A minibinder against a bacterial CBS domain-containing protein

The target is a bacterial CBS domain-containing protein with the sequence MKVGKILENKTSVVFSVHIDAIVNDALQNMDEKNIGALMVIDSQENIQGIVSERDIMRNCYRNQANVKGLAIRDVMTPRAKLLVARAEDDINNLMGAMTQNHIRHIPVVNEQDKVVGMVSIGDIIKAMLKDKDYQIRHLKDYIESKYPL

The starting design is a minibinder of 94 residues with the sequence RALRRSARVRAEVRSRDGDAKRPVELDLRRASRGWRVRARVTYTRNGFSFSGQATGFLPDVDSRSRIVRAVPRLLRLLGVELDEDDVDALLRRR

The site is an exposed strand of the target, running from S12 to H18, together with the loops and helices beside it. All structures and binding effects described here are inferred by computation, and none has been observed in an experiment.

The binder lays its fourth strand antiparallel to the target strand. Binder S49, S51, Q53 and T55 form backbone hydrogen bonds with target H18, S16, V14 and S12, respectively. Along the same binder strand, F48 rests on target D20 and A21, F50 on V17, D25 and N29, and F57 on E8. The binder's helix brings L77 against target V13 and L78 against F15. Around these contacts, binder R40 and R45 form salt bridges with target E45 and E32, and binder N46 hydrogen-bonds to target D25.

Each mutant is made from the incumbent, the best design up to that point, and is compared with it. Mutations always refer to binder residues.

The mutant G56S/L78V is expected to be a much stronger binder than the starting design. G56, on the pairing strand, only grazes target K10 and T11, whereas serine lies against T11 and hydrogen-bonds to it. On the helix, valine maintains the contact that leucine made with target F15. Replacing glycine may both fill a small gap and stiffen the strand, but the two mutations arrive together and the gain cannot be assigned to either. This mutant becomes the incumbent.

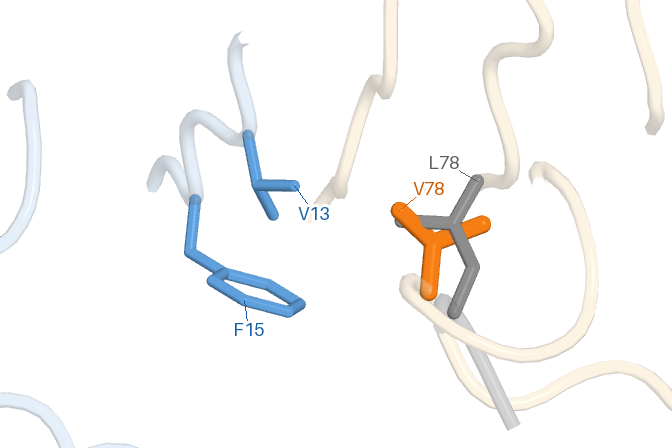
Binder mutation L78V beside target V13 and F15, with the old side chain in gray, the new one in orange and the target residues in blue. Here and below, any dashes link polar atoms that lie close in one sampled model; the text follows the consensus of the predictions, so the two can differ.

With Y43E/A54G, the ranking stays about where it was. Y43, on the binder's third strand, barely reaches target K33, and the glutamate that replaces it sits near the like charge of target E32. Position 54 only brushes target S12 and V13, as either alanine or glycine. Other contacts shift as well: binder F50 gains target A21, while binder V78 leaves F15 and binder Q53 loses its hydrogen bond to the backbone of V115. These changes may offset one another or may each be minor. Neither mutation is kept.

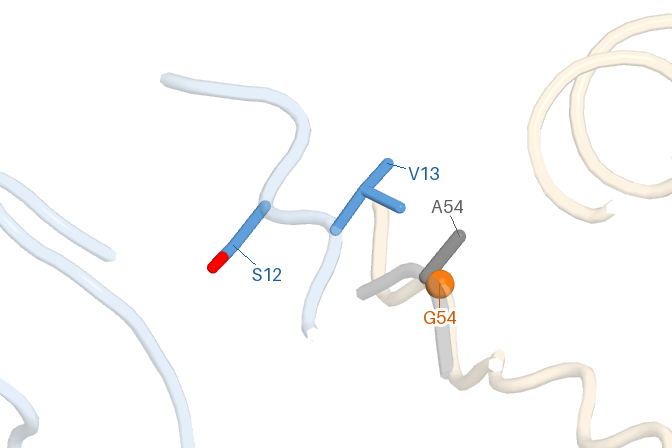
Binder mutation A54G with target S12 and V13.

The modelled interface improves with F48I/S56A. Isoleucine covers the same target loop residues as phenylalanine, D20 and A21, with a smaller side chain. Alanine still touches target T11 but cannot hydrogen-bond to it, and the bond between binder N46 and target D25 also disappears. The contacts do not explain the improvement, although they suggest that neither an aromatic ring at 48 nor a hydroxyl at 56 is essential. Both mutations pass into the new incumbent.

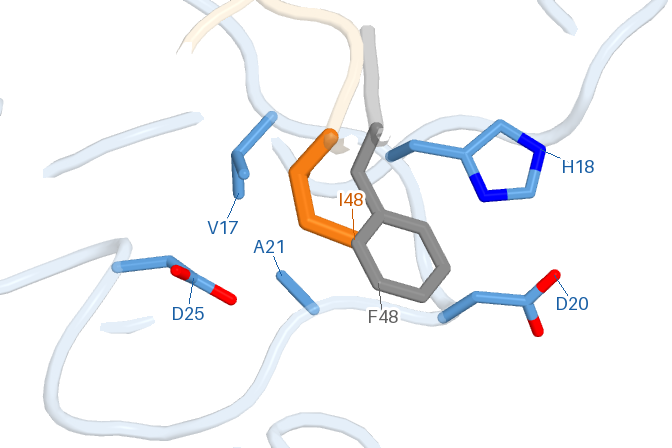
Binder mutation F48I with target V17, H18, D20, A21 and D25.

F50L is predicted to destabilize the complex severely. The phenylalanine ring reaches from V17 on the target strand across to D25 and N29 on the adjacent helix. Leucine retains V17 but loses the helix. Since both side chains are hydrophobic, the likely difference is shape: a long, flat ring can span the space between strand and helix, and a shorter, branched chain cannot. The incumbent retains F50.

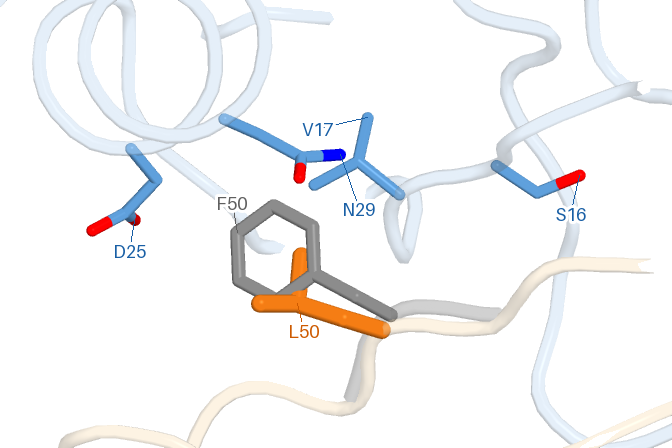
Binder mutation F50L with target S16, V17, D25 and N29.

The single mutant I48S ranks higher than the incumbent. Isoleucine offers only nonpolar contact to target D20 and A21. Serine fits against A21 and D25, and hydrogen-bonds both to D25 and to the backbone of target I22. Nearby, binder N46 recovers its bond to D25, and binder Y43 and R45 engage target N29. This corner of the target presents a carboxylate and available backbone groups, which a small hydroxyl side chain probably satisfies better than either phenylalanine or isoleucine. S48 is carried forward.

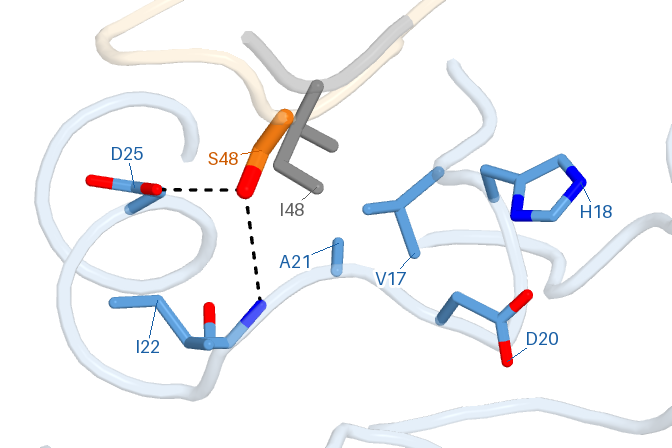
Binder mutation I48S with target V17, H18, D20, A21, I22 and D25.

Y43W/S49R leaves the predicted stability of the complex essentially unchanged. In the incumbent, Y43 now lies against target N29 and hydrogen-bonds to it. Tryptophan gives this up for contact with target F15 and K33, and binder R45 moves its hydrogen bond from N29 to Q28. Arginine at 49 preserves the backbone pairing with target H18, adds side-chain contact with it, and hydrogen-bonds to both H18 and target S43. The added contacts bring no net benefit, and the incumbent stands.

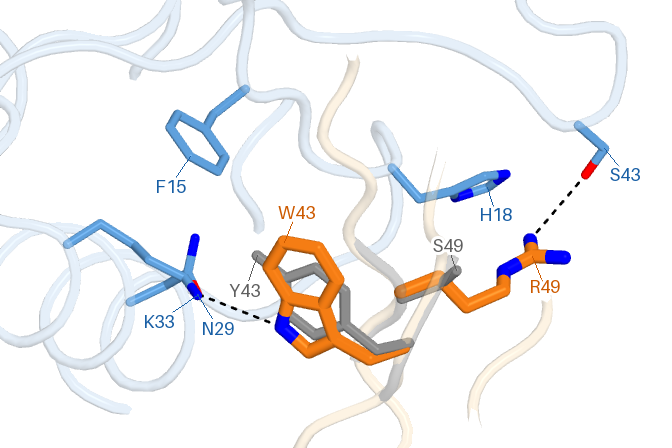
Binder mutations S49R and Y43W with target F15, H18, N29, K33 and S43.

Y43W/F57H also ranks about level with the incumbent. Tryptophan again meets target F15 and K33, this time retaining a hydrogen bond to N29, while binder R45 again turns to Q28. At the end of the pairing strand, histidine rests on target E8 as phenylalanine did and adds a hydrogen bond to the backbone of target L7. A bond at the edge of an interface competes with water, which may be why it yields so little. The mutant is set aside.

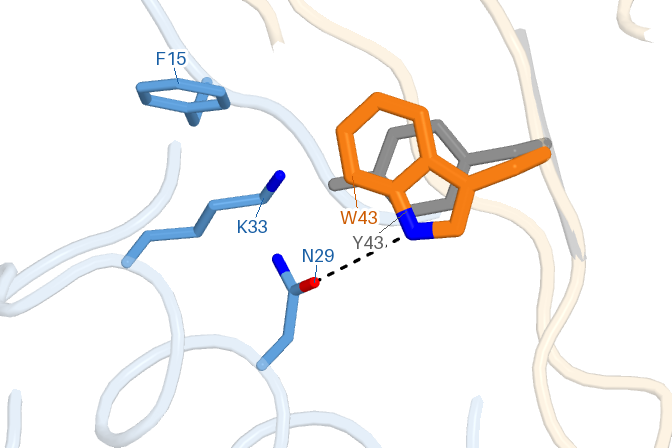
Binder mutation Y43W with target F15, N29 and K33.

A56S makes no appreciable difference to the modelled interface. Serine restores the hydrogen bond to target T11, which alanine merely touches. Because this mutation is made alone, it shows that the hydroxyl adds little here. It also suggests that the earlier gain from F48I/S56A owes more to position 48, although the background has since changed. A56 stays.

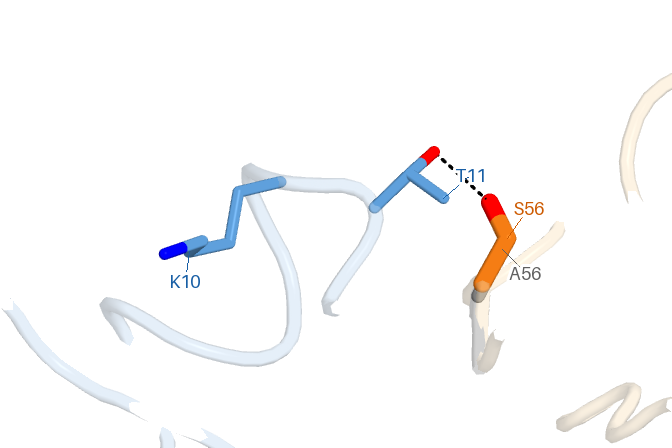
Binder mutation A56S with target K10 and T11.

For G52A, the expected binding strength is much the same as the incumbent's. Glycine, in the middle of the pairing strand, makes only glancing contact with target V14 and F15. Alanine places a methyl group against the F15 ring. There appears to be room for it, but so small an addition of buried surface seems insufficient to matter, and G52 is retained.

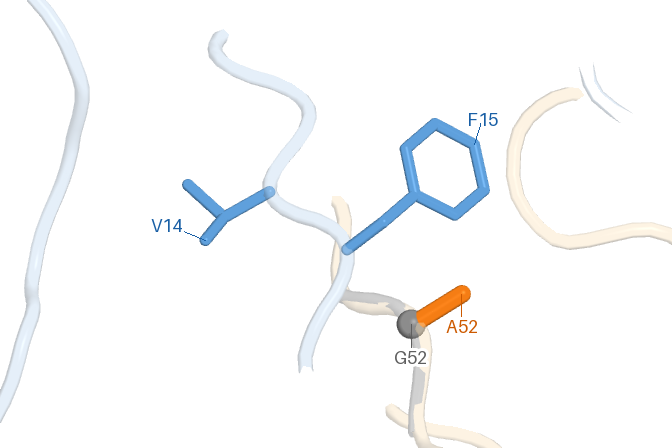
Binder mutation G52A with target V14 and F15.

On its own, Y43W ranks neither clearly higher nor clearly lower. The larger ring exchanges tyrosine's contact and hydrogen bond with target N29 for contact with F15 and K33, and binder R45 shifts from N29 to Q28. With no second mutation to obscure the result, this looks like an even trade between two ways of placing an aromatic ring beside the target helix. Tyrosine remains.

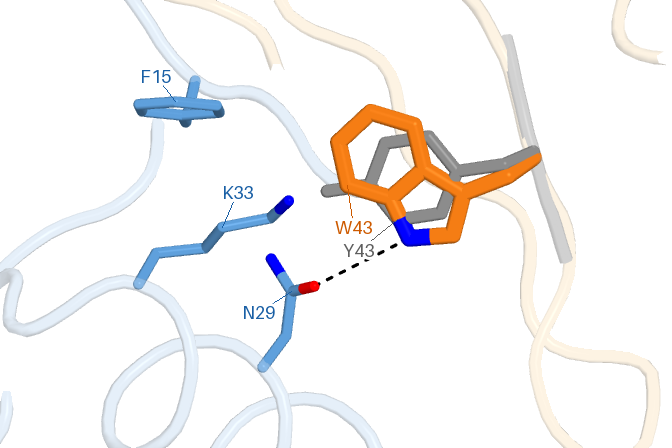
Binder mutation Y43W, made alone, with target F15, N29 and K33.

The pair R40F/S49R is predicted neither to stabilize nor to destabilize the complex to any clear degree. Phenylalanine at 40, on the third strand, still lies against target E45 but cannot form arginine's salt bridge. Binder R38 takes up a salt bridge with E45, while binder E25 comes close to that same negative charge. R49 again reaches target H18 and S43. Compensation by the neighboring arginine could account for the neutral result. The incumbent is unchanged.

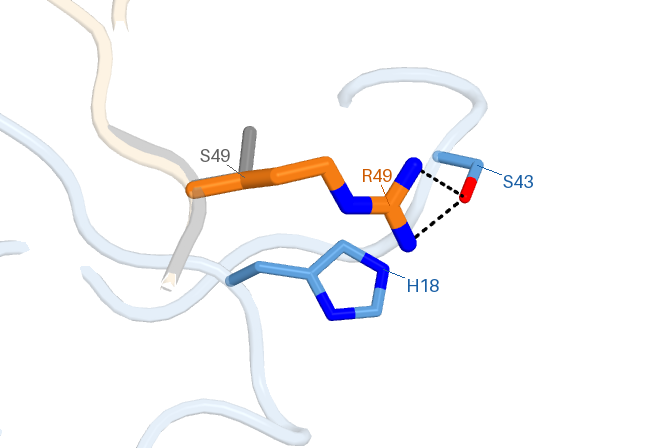
Binder mutation S49R with target H18 and S43.

A20R/R40F is likewise expected to bind about as strongly as the incumbent. Position 20 is in a binder loop and makes no lasting contact with the target as either residue. F40 again keeps the contact with target E45 and forfeits the salt bridge, but here no substitute bridge appears. The charge pair therefore seems to contribute little, as is common for salt bridges exposed to solvent. Neither mutation is adopted.

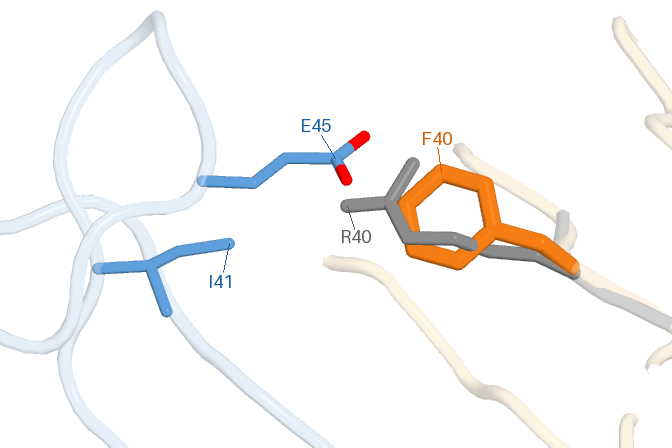
Binder mutation R40F with target I41 and E45.

With F57H alone, the modelled interface neither improves nor deteriorates noticeably. Histidine takes the place of phenylalanine against target E8, without the hydrogen bond to L7 seen in Y43W/F57H. That bond is thus not a consistent feature, and the position seems to accept a polar ring as readily as a nonpolar one. F57 is kept.

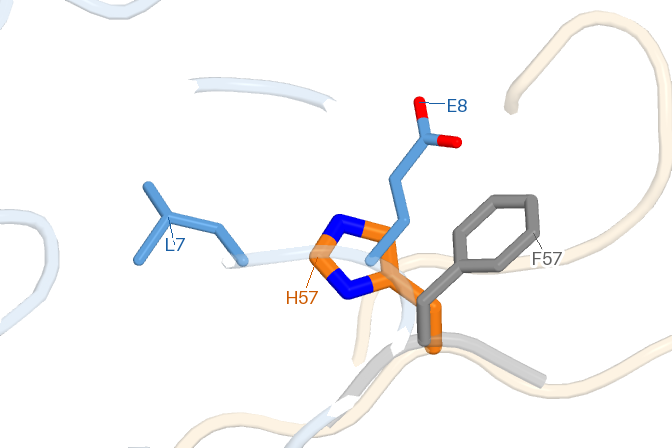
Binder mutation F57H with target L7 and E8.

Combining Y43W/A56S gives a mutant that ranks alongside the incumbent. Each residue behaves as it does singly: tryptophan leaves target N29 for F15 and K33, binder R45 turns to Q28, and serine hydrogen-bonds to target T11. The two mutations lie at separate parts of the site and show no sign of cooperating, so the incumbent holds.

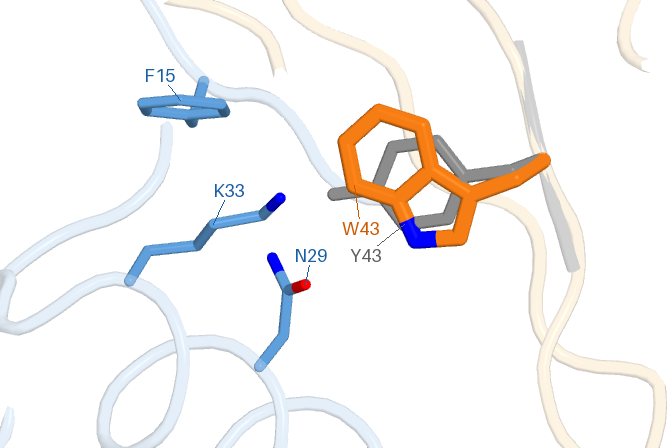
Binder mutation Y43W, from Y43W/A56S, with target F15, N29 and K33.

A56Q/F57A has little effect on predicted binding. Although longer than alanine, glutamine makes less contact, only skimming target K10 and T11. Alanine at 57 still touches target E8 after the ring is removed. This end of the strand appears to tolerate large changes in side-chain size, in contrast to position 50. The mutant is not taken forward.

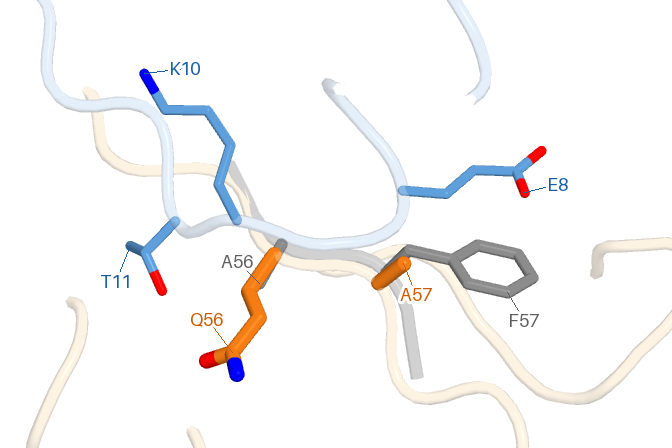
Binder mutations A56Q and F57A with target E8, K10 and T11.

The best design overall is the incumbent established by I48S. It differs from the start by F48S/G56A/L78V, ranks far higher, and has a confidently predicted interface. Its sequence is RALRRSARVRAEVRSRDGDAKRPVELDLRRASRGWRVRARVTYTRNGSSFSGQATAFLPDVDSRSRIVRAVPRLLRLVGVELDEDDVDALLRRR

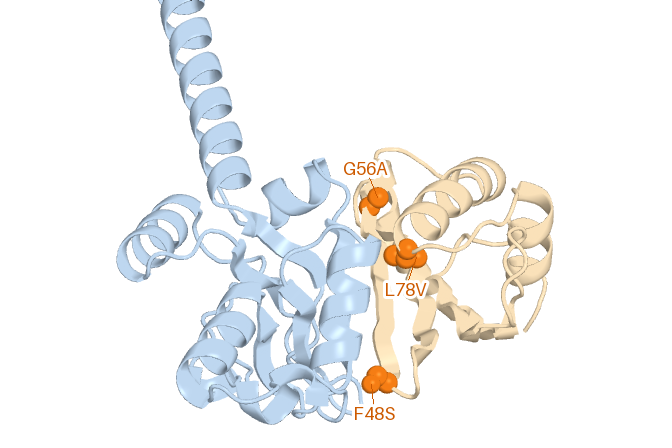
The whole final complex, with the target in pale blue, the binder in pale orange and the side chains that differ from the start as orange spheres.

For this target, the predictions favor a binder strand that pairs with target S12 to H18 through the backbones of positions 49, 51, 53 and 55, with L77 resting on target V13. They favor phenylalanine at binder position 50, where in the final model it contacts target V17, D25, A26, N29 and L38. At 48 they favor a small hydrogen-bonding residue, serine, directed at target D25 and the backbone of I22, with binder N46, Y43 and R45 making further polar contacts along the target helix. Alanine and serine serve equally at 56. A side chain there together with valine at 78 accompanies the largest gain, though their shares are unresolved and V78 is not among the final model's steady contacts.

Binder positions 40, 43, 49, 52 and 57 accept the alternatives tried, and extra contacts there bring no clear predicted advantage. The choices to avoid are a bulky hydrophobic residue at 48, where the target offers polar partners, and above all a shorter aliphatic residue such as leucine at 50, which fails to reach from the target's strand to its helix.